Side-chain replacements in a nanobody directed at a DUF3888 domain-containing protein

The surface covered by the nanobody, on a DUF3888 domain-containing protein from Paenibacillus lycopersici, consisted mostly of loops. Charged residues on short stretches of strand lay beside a mainly nonpolar loop and a proline-rich segment near the C terminus.

Target sequence: MLLLLLLPHMEHELAKGYADVLKSPPMLYPYYVDVVNTERLNGFRGFSLRIVLDAVPTVGPHIAVGEDKFTFDISPIADVKLVRYEHVKGPDPSSFPPNYKDLLK

Starting nanobody sequence: QVQLQESGGGLVQAGGSLRLSCAASGRDRLVLSYGWFRQAPGKEREFVAAIDRFGGRTKYVDSVKGRFTISRDNSKNTVYLEMNSLKPEDTAVYYCGAAYGGPDGEIRSEQVKYWGQGTQVTVSS

Predicted starting complex, target first:
Amino acid sequence: MLLLLLLPHMEHELAKGYADVLKSPPMLYPYYVDVVNTERLNGFRGFSLRIVLDAVPTVGPHIAVGEDKFTFDISPIADVKLVRYEHVKGPDPSSFPPNYKDLLK
Amino acid sequence: QVQLQESGGGLVQAGGSLRLSCAASGRDRLVLSYGWFRQAPGKEREFVAAIDRFGGRTKYVDSVKGRFTISRDNSKNTVYLEMNSLKPEDTAVYYCGAAYGGPDGEIRSEQVKYWGQGTQVTVSS
């Protein structure tokens, strides 16, 4: 399962990206990750794969904290390479239930 | 941004049925679920039912279990609430909500980012 291979890399970036706004790193569930695009690189032989993912990390009881996009290149030689990380938006503190607002810094 | 438009409300006799629709337009990736809420005169808006954005998980308030069914047509981006065996206490304005919350619990109104304008359901005795 390709997504399971990528999750640790995505979680590492999310921990860094949310460090200033969340008291603890967010969780990333596979079912909140969309595959936006896949592309075979290196032309005719297509040995490397570029994949674009759109993720919604959460805290607590699945409170959505943001939208984050990832571009990975995957090959047998280079393993997994993060090409781009983009934080698209969030968090929105007004959408947190009152008893979970203490999860925000 | 997401816009929600409810329809299907009306006047019905006790024991009758209605089907509410909630058409969603626009996009917000943080919306993880849709729900139906209702507000009777003089009361707080209360949770009725929710469905995750993929249509797999549902949650109902106990008072409507077995009588109401929430569903979603992903191709039409529309959420439905089928209401059967209606009672006078079901009388309320019904609101569709799009929430920044997942499927593993009740959707609290604070998690709702986008609300519809509401549709009146009146159940006469």
């Amino acid at each position: 399962m390709l997504l399971l291979l990528l999750l640790p890399h995505m979680e590492h970036e999310l921990a860094k990206g949310y460090a200033d706004v969340l008291k603890s790193p967010p969780m990333l569930y596979p079912y909140y990750v969309d595959v936006v695009n896949t592309e075979r690189l290196n032309g005719f032989r297509g040995f490397s794969l570029r994949i674009v993912l759109d993720a919604v990390p959460t805290v607590g009881p699945h409170i959505a904290v943001g939208e984050d996009k990832f571009t990975f290149d995957i090959s047998p030689i280079a393993d997994v390479k993060l090409v781009r990380y983009e934080h698209v938006k969030g968090p929105d503190p007004s959408s947190f239930p009152p008893n979970y607002k203490d999860l925000l810094k | 941004q997401v816009q929600l438009q409810e329809s299907g409300g009306g006047l019905v006799q006790a024991g009758g049925s209605l089907r509410l629709s909630c058409a969603a337009s626009g996009r917000d990736r943080l919306v993880l679920s849709y729900g139906w809420f209702r507000q009777a005169p003089g009361k707080e808006r209360e949770f009725v039912a929710a469905i995750d954005r993929f249509g797999g998980r549902t949650k109902y308030v106990d008072s409507v279990k077995g009588r109401f069914t929430i569903s979603r047509d992903n191709s039409k981006n529309t959420v439905y609430l089928e209401m059967n065996s209606l009672k006078p206490e079901d009388t309320a304005v019904y609101y569709c909500g799009a929430a920044y919350g997942g499927p593993d619990g009740e959707i609290r109104s604070e998690q709702v980012k986008y609300w519809g304008q509401g549709t009146q359901v009146t159940v006469s005795s």

All structures and effects on binding described here came from prediction, and none from laboratory measurement. Residues were numbered sequentially along each chain, without an antibody numbering scheme. Each trial was built on the best design so far, the incumbent, and compared with it.

Trial 1 introduced L30Q+P103L, and the predicted verdict was destabilizing for binding. In CDR1, Leu30 had packed against the target's Ala64, Gly66, Glu67 and Lys89, whereas glutamine kept only Gly66 and Lys89. A polar amide may have suited this patch less well than leucine. Position 103, in CDR3, made no steady contact in either form.

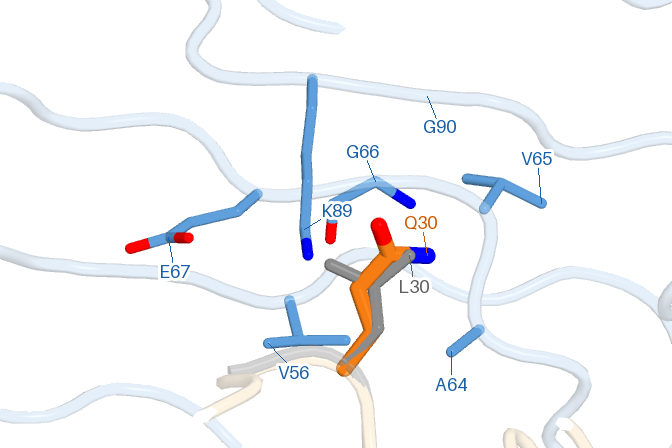
The L30Q replacement beside target Ala64, Gly66, Glu67 and Lys89, with the old side chain gray, the new one orange and target residues blue. Each close-up shows one of several predicted models, with close polar atoms joined by dashes; the text follows the consensus of the predictions, so the two can differ.

For L30Y+F54Y, in trial 2, predicted binding was much lower. The variant could not be placed reliably on the target. Phe54, in CDR2, had only grazed the target's Tyr31, so a rigid ring at the more enclosed position 30 was the likelier difficulty.

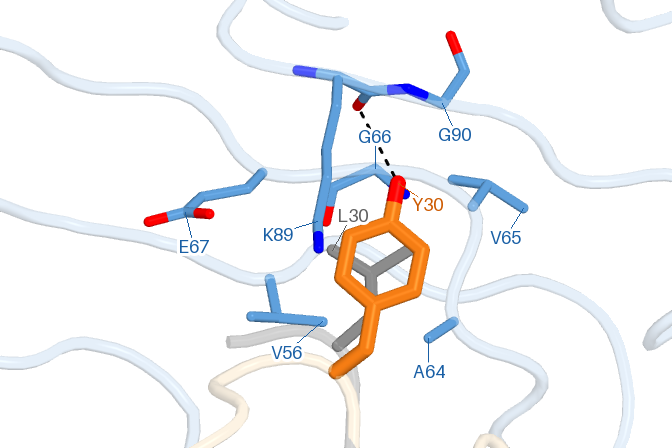
The L30Y replacement with target Ala64, Gly66, Glu67 and Lys89.

Trial 3 tested G102W+K113W, and the prediction was, in short, far worse. Trp102 preserved the backbone hydrogen bond to the target's His62, but Trp113 exchanged a salt bridge with the target's Asp92 for packing on Ser95. The binder's Asp104 and Arg108 also lost their packing, suggesting that CDR3 accommodated the bulky rings poorly.

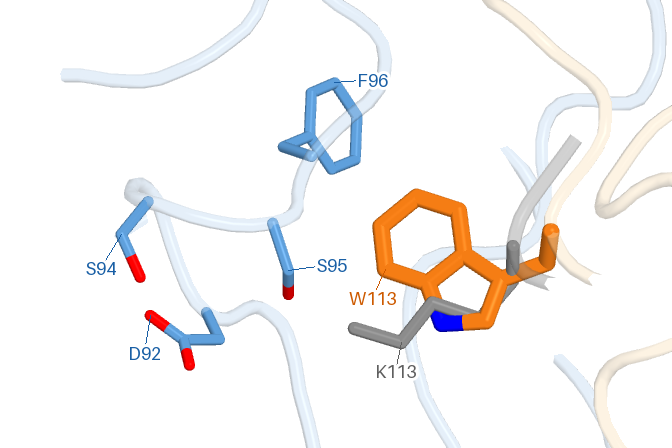
The K113W replacement near target Asp92 and Ser95.

With L30M+G102A, in trial 4, the modelled interaction was reinforced. Met30 lay against the target's Ala64, Val65, Gly66 and Lys89, gaining Val65 and releasing Glu67. Ala102 kept the backbone bond to the target's His62 and added packing on it. A flexible nonpolar chain and a small methyl group plausibly filled space without crowding, although their contributions could not be separated. Both were carried forward.

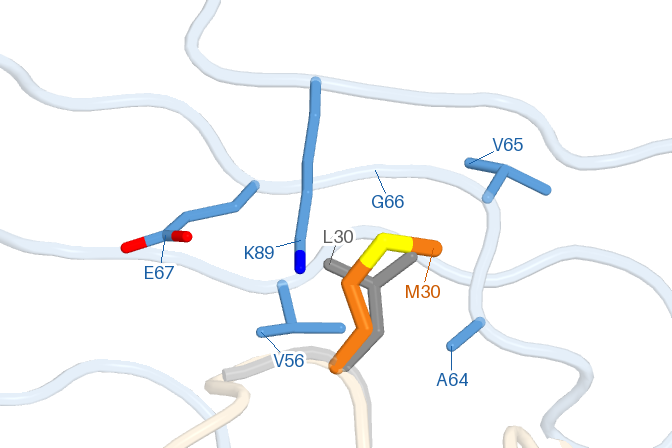
The L30M replacement along target Ala64, Val65, Gly66 and Lys89.

For the R29I+F54L variant of trial 5, binding was expected to deteriorate sharply. No dependable binding position emerged. In CDR1, Arg29 had formed salt bridges with the target's Asp34 and Asp54, hydrogen-bonded to the backbone of Tyr32 and Asp54, and packed on Val56 and Glu67. Isoleucine could supply neither the charge nor those hydrogen bonds. F54L also removed a ring that by then rested on the target's Tyr31 and Tyr32.

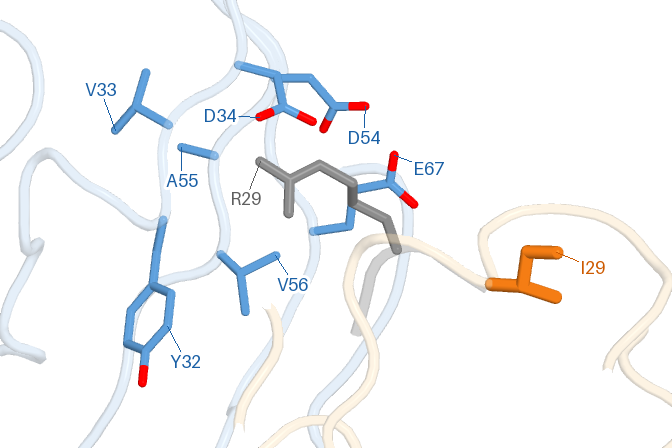
The R29I replacement, laid onto the earlier design's pose, with target Tyr32, Asp34, Asp54 and Glu67.

In trial 6, the R57M+Y100E+E110D variant had a looser predicted grip. The binder's Tyr100, in CDR3, had packed on the target's Asp92 and Ser95. Glutamate retained the backbone bond to the target's Ala64 but brought a like charge close to Asp92, which also lost its salt bridge with the binder's Lys113. Repulsion was therefore a reasonable explanation. Met57 gave up only marginal contacts, and Asp110 still packed on the target's Pro98.

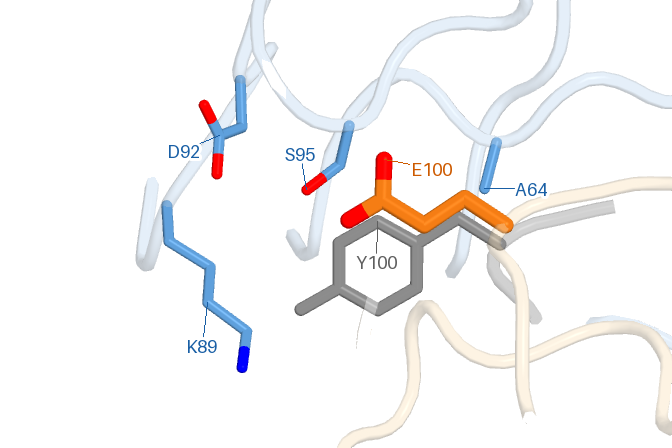
The Y100E replacement near target Ala64, Asp92 and Ser95.

Trial 7 introduced G101R+E110Q, and the computed verdict was roughly neutral for binding. Arg101 packed on the target's Ile63, which glycine had scarcely reached, while Gln110 left the target's Pro98 and merely brushed Ser94. A gain and a loss may have cancelled, and the incumbent was retained.

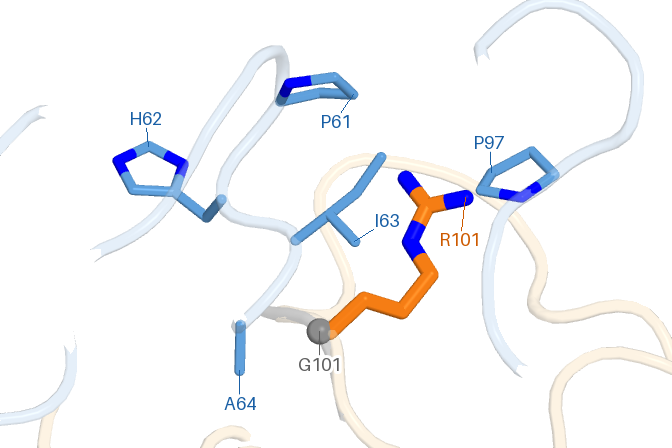
The G101R replacement near target His62, Ile63 and Ala64.

For L32M+Y100H, in trial 8, predicted binding was lower. In CDR1, Met32 kept leucine's contacts with the target's Tyr32 and Ala64 but lost Val56. His100 hydrogen-bonded to the target's Ser95 yet no longer packed on Asp92, and the binder's Glu110 came away from Pro98. The new polar bond apparently did not repay the lost packing.

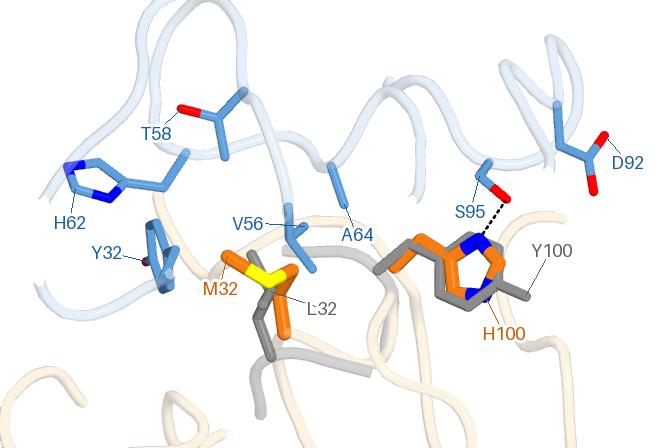
The Y100H and L32M replacements with target Tyr32, Val56, Ala64, Asp92 and Ser95.

Trial 9 combined R29W+L32D+R53W, and the prediction, put briefly, was much worse. The complex had no well-defined arrangement. Trp29 removed the positive charge facing the target's aspartates, and Asp32 put a carboxylate where leucine had met the target's Tyr32, Val56 and Ala64. Either could have been responsible; the binder's Arg53 had no steady contact to lose.

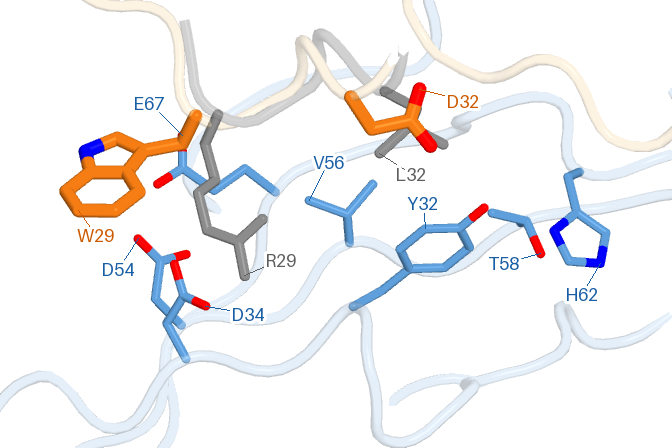
The R29W and L32D replacements, laid onto the earlier design's pose, with target Tyr32, Asp34, Asp54 and Val56.

With Y100R+Q111E, in trial 10, the modelled interaction was severely undermined. Arg100 packed on the target's Ala64 and Pro97 and hydrogen-bonded to the backbone of Ser95. Glu111 moved from the target's Pro97 to its Ile63 and Tyr100, hydrogen-bonding to the latter, and the binder's Lys113 lost its salt bridge with Asp92. The new contacts may have reflected a less favorable seating of CDR3.

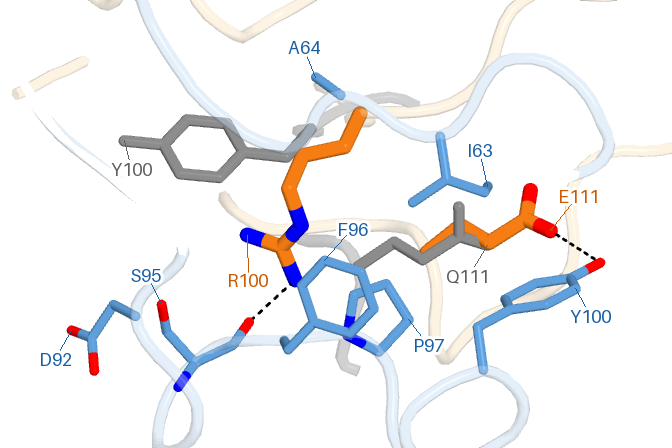
The Y100R and Q111E replacements among target Ile63, Ala64, Ser95, Pro97 and Tyr100.

For the F54Y+Q111E variant of trial 11, binding was expected to improve. The contacts did not explain why: Tyr54 packed on the target's Tyr32 but no longer on Tyr31, Glu111 lay on Pro97 as glutamine had, and the binder's Tyr100 lost Ser95. Both replacements were carried forward. Their acceptance here pointed to L30Y and Y100R as the likelier liabilities in trials 2 and 10.

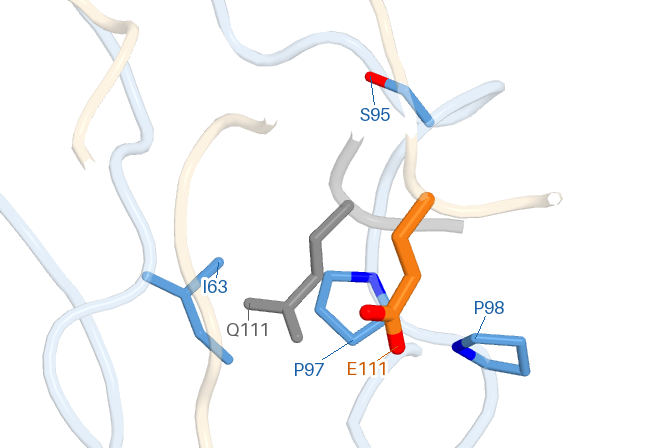
The Q111E replacement beside target Pro97 and Pro98.

In trial 12, the D28N+Y54D+P103L variant had a much looser predicted grip. Neutral Asn28 gave up aspartate's salt bridge with the target's Lys89, and the binder's Asp54 touched the target's Tyr31 in place of Tyr32. Pro103, which in this incumbent packed on the target's Pro61, Ile63, Pro97 and Tyr100, became a leucine without steady contact. Regained contacts at the binder's Tyr100 and Ala102 evidently did not compensate.

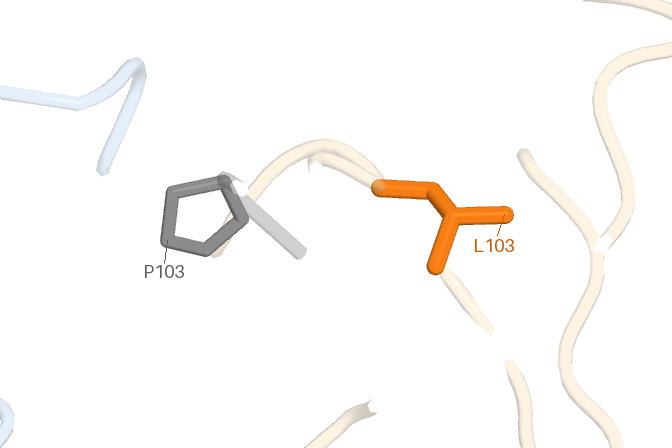
The P103L replacement, with the old binder laid onto the new pose and no target residue close enough to be drawn.

Trial 13 introduced Y100H+E110T, and the predicted verdict was destabilizing for binding. His100 kept the backbone bond to the target's Ala64 but packed on Ser95 instead of Asp92. Thr110 only skimmed the target's Ser94 and Pro98, where glutamate had packed on Pro98. Both shorter side chains may have covered this loop less well.

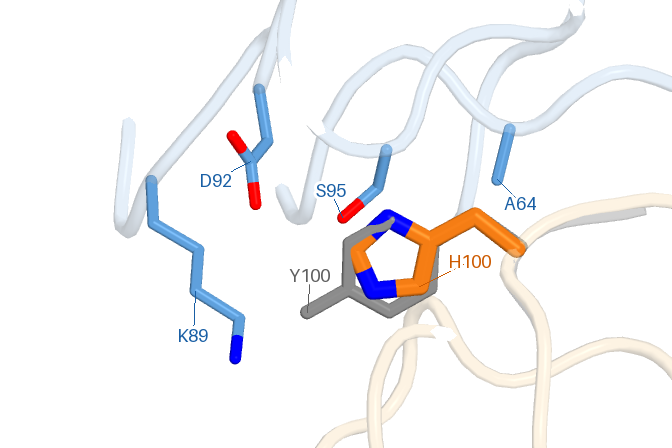
The Y100H replacement near target Ala64, Asp92 and Ser95.

For R29I+Y114L, in trial 14, predicted binding was far lower. Again the nanobody had no reliable placement. Since the binder's Tyr114 had made only glancing contact with the target's Lys89, the loss of Arg29 and its polar network was the more plausible cause.

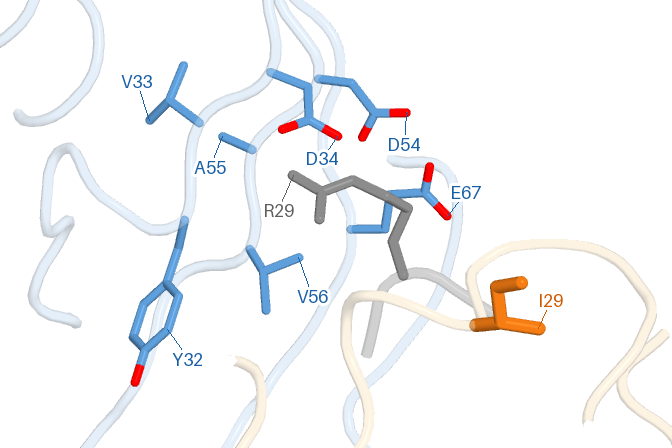
The R29I replacement, laid onto the earlier design's pose, facing target Asp34, Asp54, Val56 and Glu67.

Trial 15 tested L32Y+G101H+E110N, and the prediction came out far worse. The binder's new Tyr32 still met the target's Tyr32 but exchanged Val56 and Ala64 for His62. His101 gained the target's Ile63 and Pro97, while Asn110 left Pro98. The binder's Tyr54 and Pro103 also lost packing, so the added rings may have displaced neighboring loops.

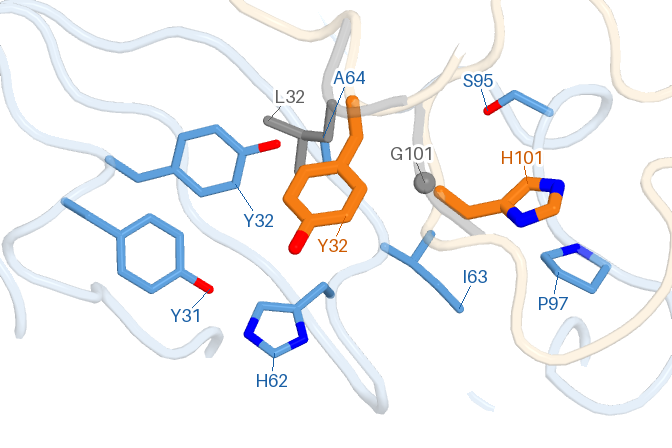
The L32Y and G101H replacements with target Tyr32, His62, Ile63, Ala64 and Pro97.

With Y54A+Y100W, in trial 16, the modelled interaction was greatly weakened. Ala54 no longer reached the target's Tyr32, although the binder's Arg53 moved against it. Trp100 kept tyrosine's contacts and added the target's Ser95. Loss of aromatic packing at position 54 was the more visible defect, but a cost from the larger ring at 100 could not be excluded.

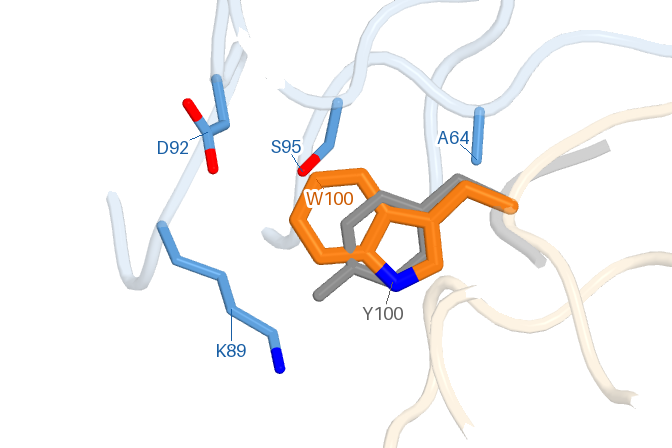
The Y100W replacement near target Ala64, Asp92 and Ser95.

For the R29Y+E110D variant of trial 17, binding was expected to deteriorate markedly. The prediction did not settle on a binding position. Asp110 had been compatible with a defined complex in trial 6, which cast suspicion on Tyr29. Its hydroxyl could donate a hydrogen bond, but offered no positive charge to the target's Asp34 and Asp54.

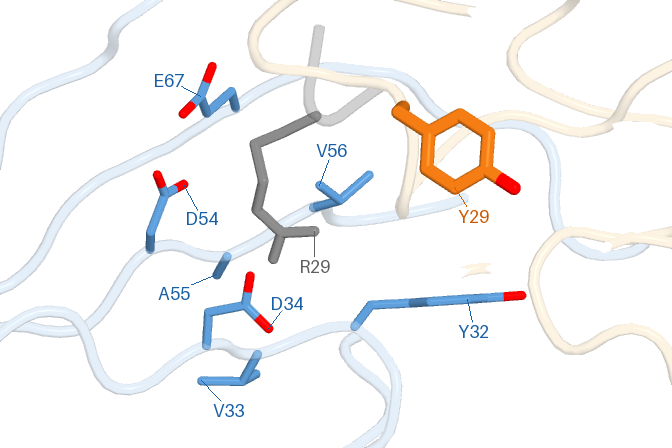
The R29Y replacement, laid onto the earlier design's pose, with target Tyr32, Asp34 and Asp54.

In trial 18, the G101I+D104Y+E110D variant had a tighter predicted grip. Ile101 packed on the target's Ile63, and Tyr104 both packed on and hydrogen-bonded to His62, where aspartate had lacked steady contact in this incumbent. Asp110 stayed on the target's Pro98. The binder's Ala102 regained His62 and Lys113 bonded to Ser95, while its Tyr100 and Pro103 lost some packing. Fuller coverage of the target's His62 and Ile63 probably helped, and all three replacements were carried forward.

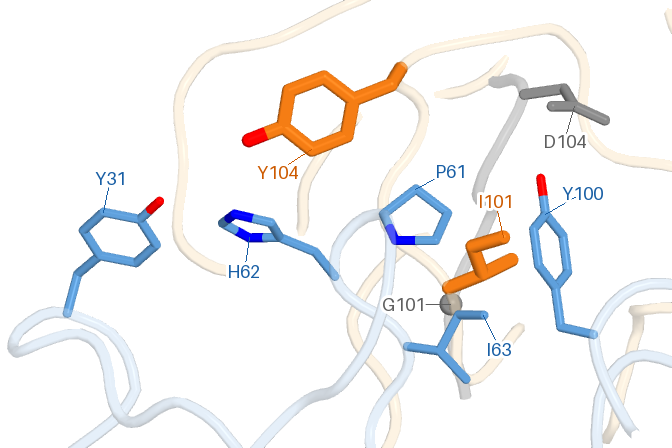
The G101I and D104Y replacements around target His62 and Ile63.

Trial 19 introduced Y104F+E111S, and the computed verdict was about neutral for binding. Phe104 lost the hydrogen bond but packed on the target's Pro61 and His62, suggesting that the ring mattered more than the hydroxyl. Ser111 made only light contact around the target's Pro97, and Lys113 left Ser95, perhaps offset by added packing from the binder's Tyr100 and Ile101. The incumbent was retained.

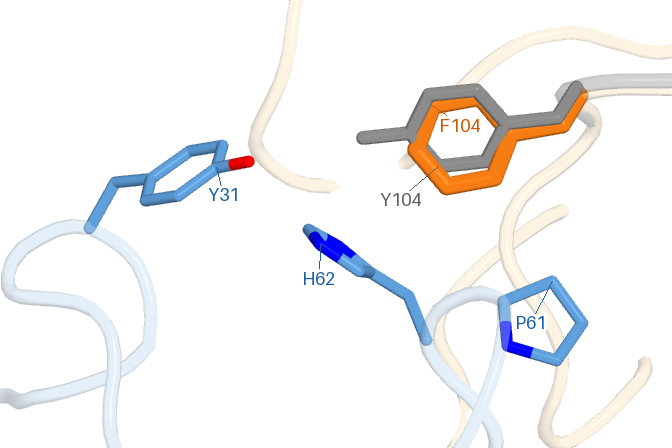
The Y104F replacement beside target Pro61 and His62.

The best design overall was that of trial 18, carrying L30M+F54Y+G101I+G102A+D104Y+E110D+Q111E. It was predicted to bind far better than the starting nanobody, with a confidently modelled interface.

Final nanobody sequence: QVQLQESGGGLVQAGGSLRLSCAASGRDRMVLSYGWFRQAPGKEREFVAAIDRYGGRTKYVDSVKGRFTISRDNSKNTVYLEMNSLKPEDTAVYYCGAAYIAPYGEIRSDEVKYWGQGTQVTVSS

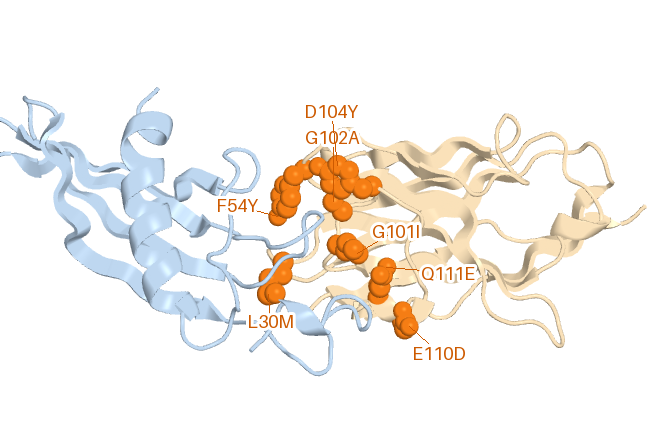
The whole final complex, with the target pale blue, the binder pale orange and side chains that differ from the start as orange spheres.

Because replacements always came in groups, preferences at single positions remained inferences. In CDR1, the predictions favored charges complementary to the target's strands. In the final model, Arg27 paired with the target's Asp54 and Glu67, Asp28 with Lys89, and Arg29 with Asp54; every variant lacking Arg29 lost a defined placement. They also favored methionine at binder position 30 against the target's Ala64 to Gly66, leucine at 32 against its Tyr32 and Ala64, and an aromatic ring at 54 against its Tyr31 and Tyr32.

In CDR3, the predictions favored backbone hydrogen bonds from the binder's Tyr100 and Ala102 to the target's Ala64 and His62, isoleucine at 101 against Ile63, and a ring at 104 against His62. Acidic residues at 110 and 111 suited the edge by the target's Pro98 and Pro97, although neutral ones were sometimes tolerated, and lysine was favored at 113, near Asp92 and Ser95. They argued against bulky rings at binder positions 30, 32, 102 and 113, glutamine at 30, aspartate at 32 or 54, and replacing Tyr100, Pro103 or, above all, Arg29.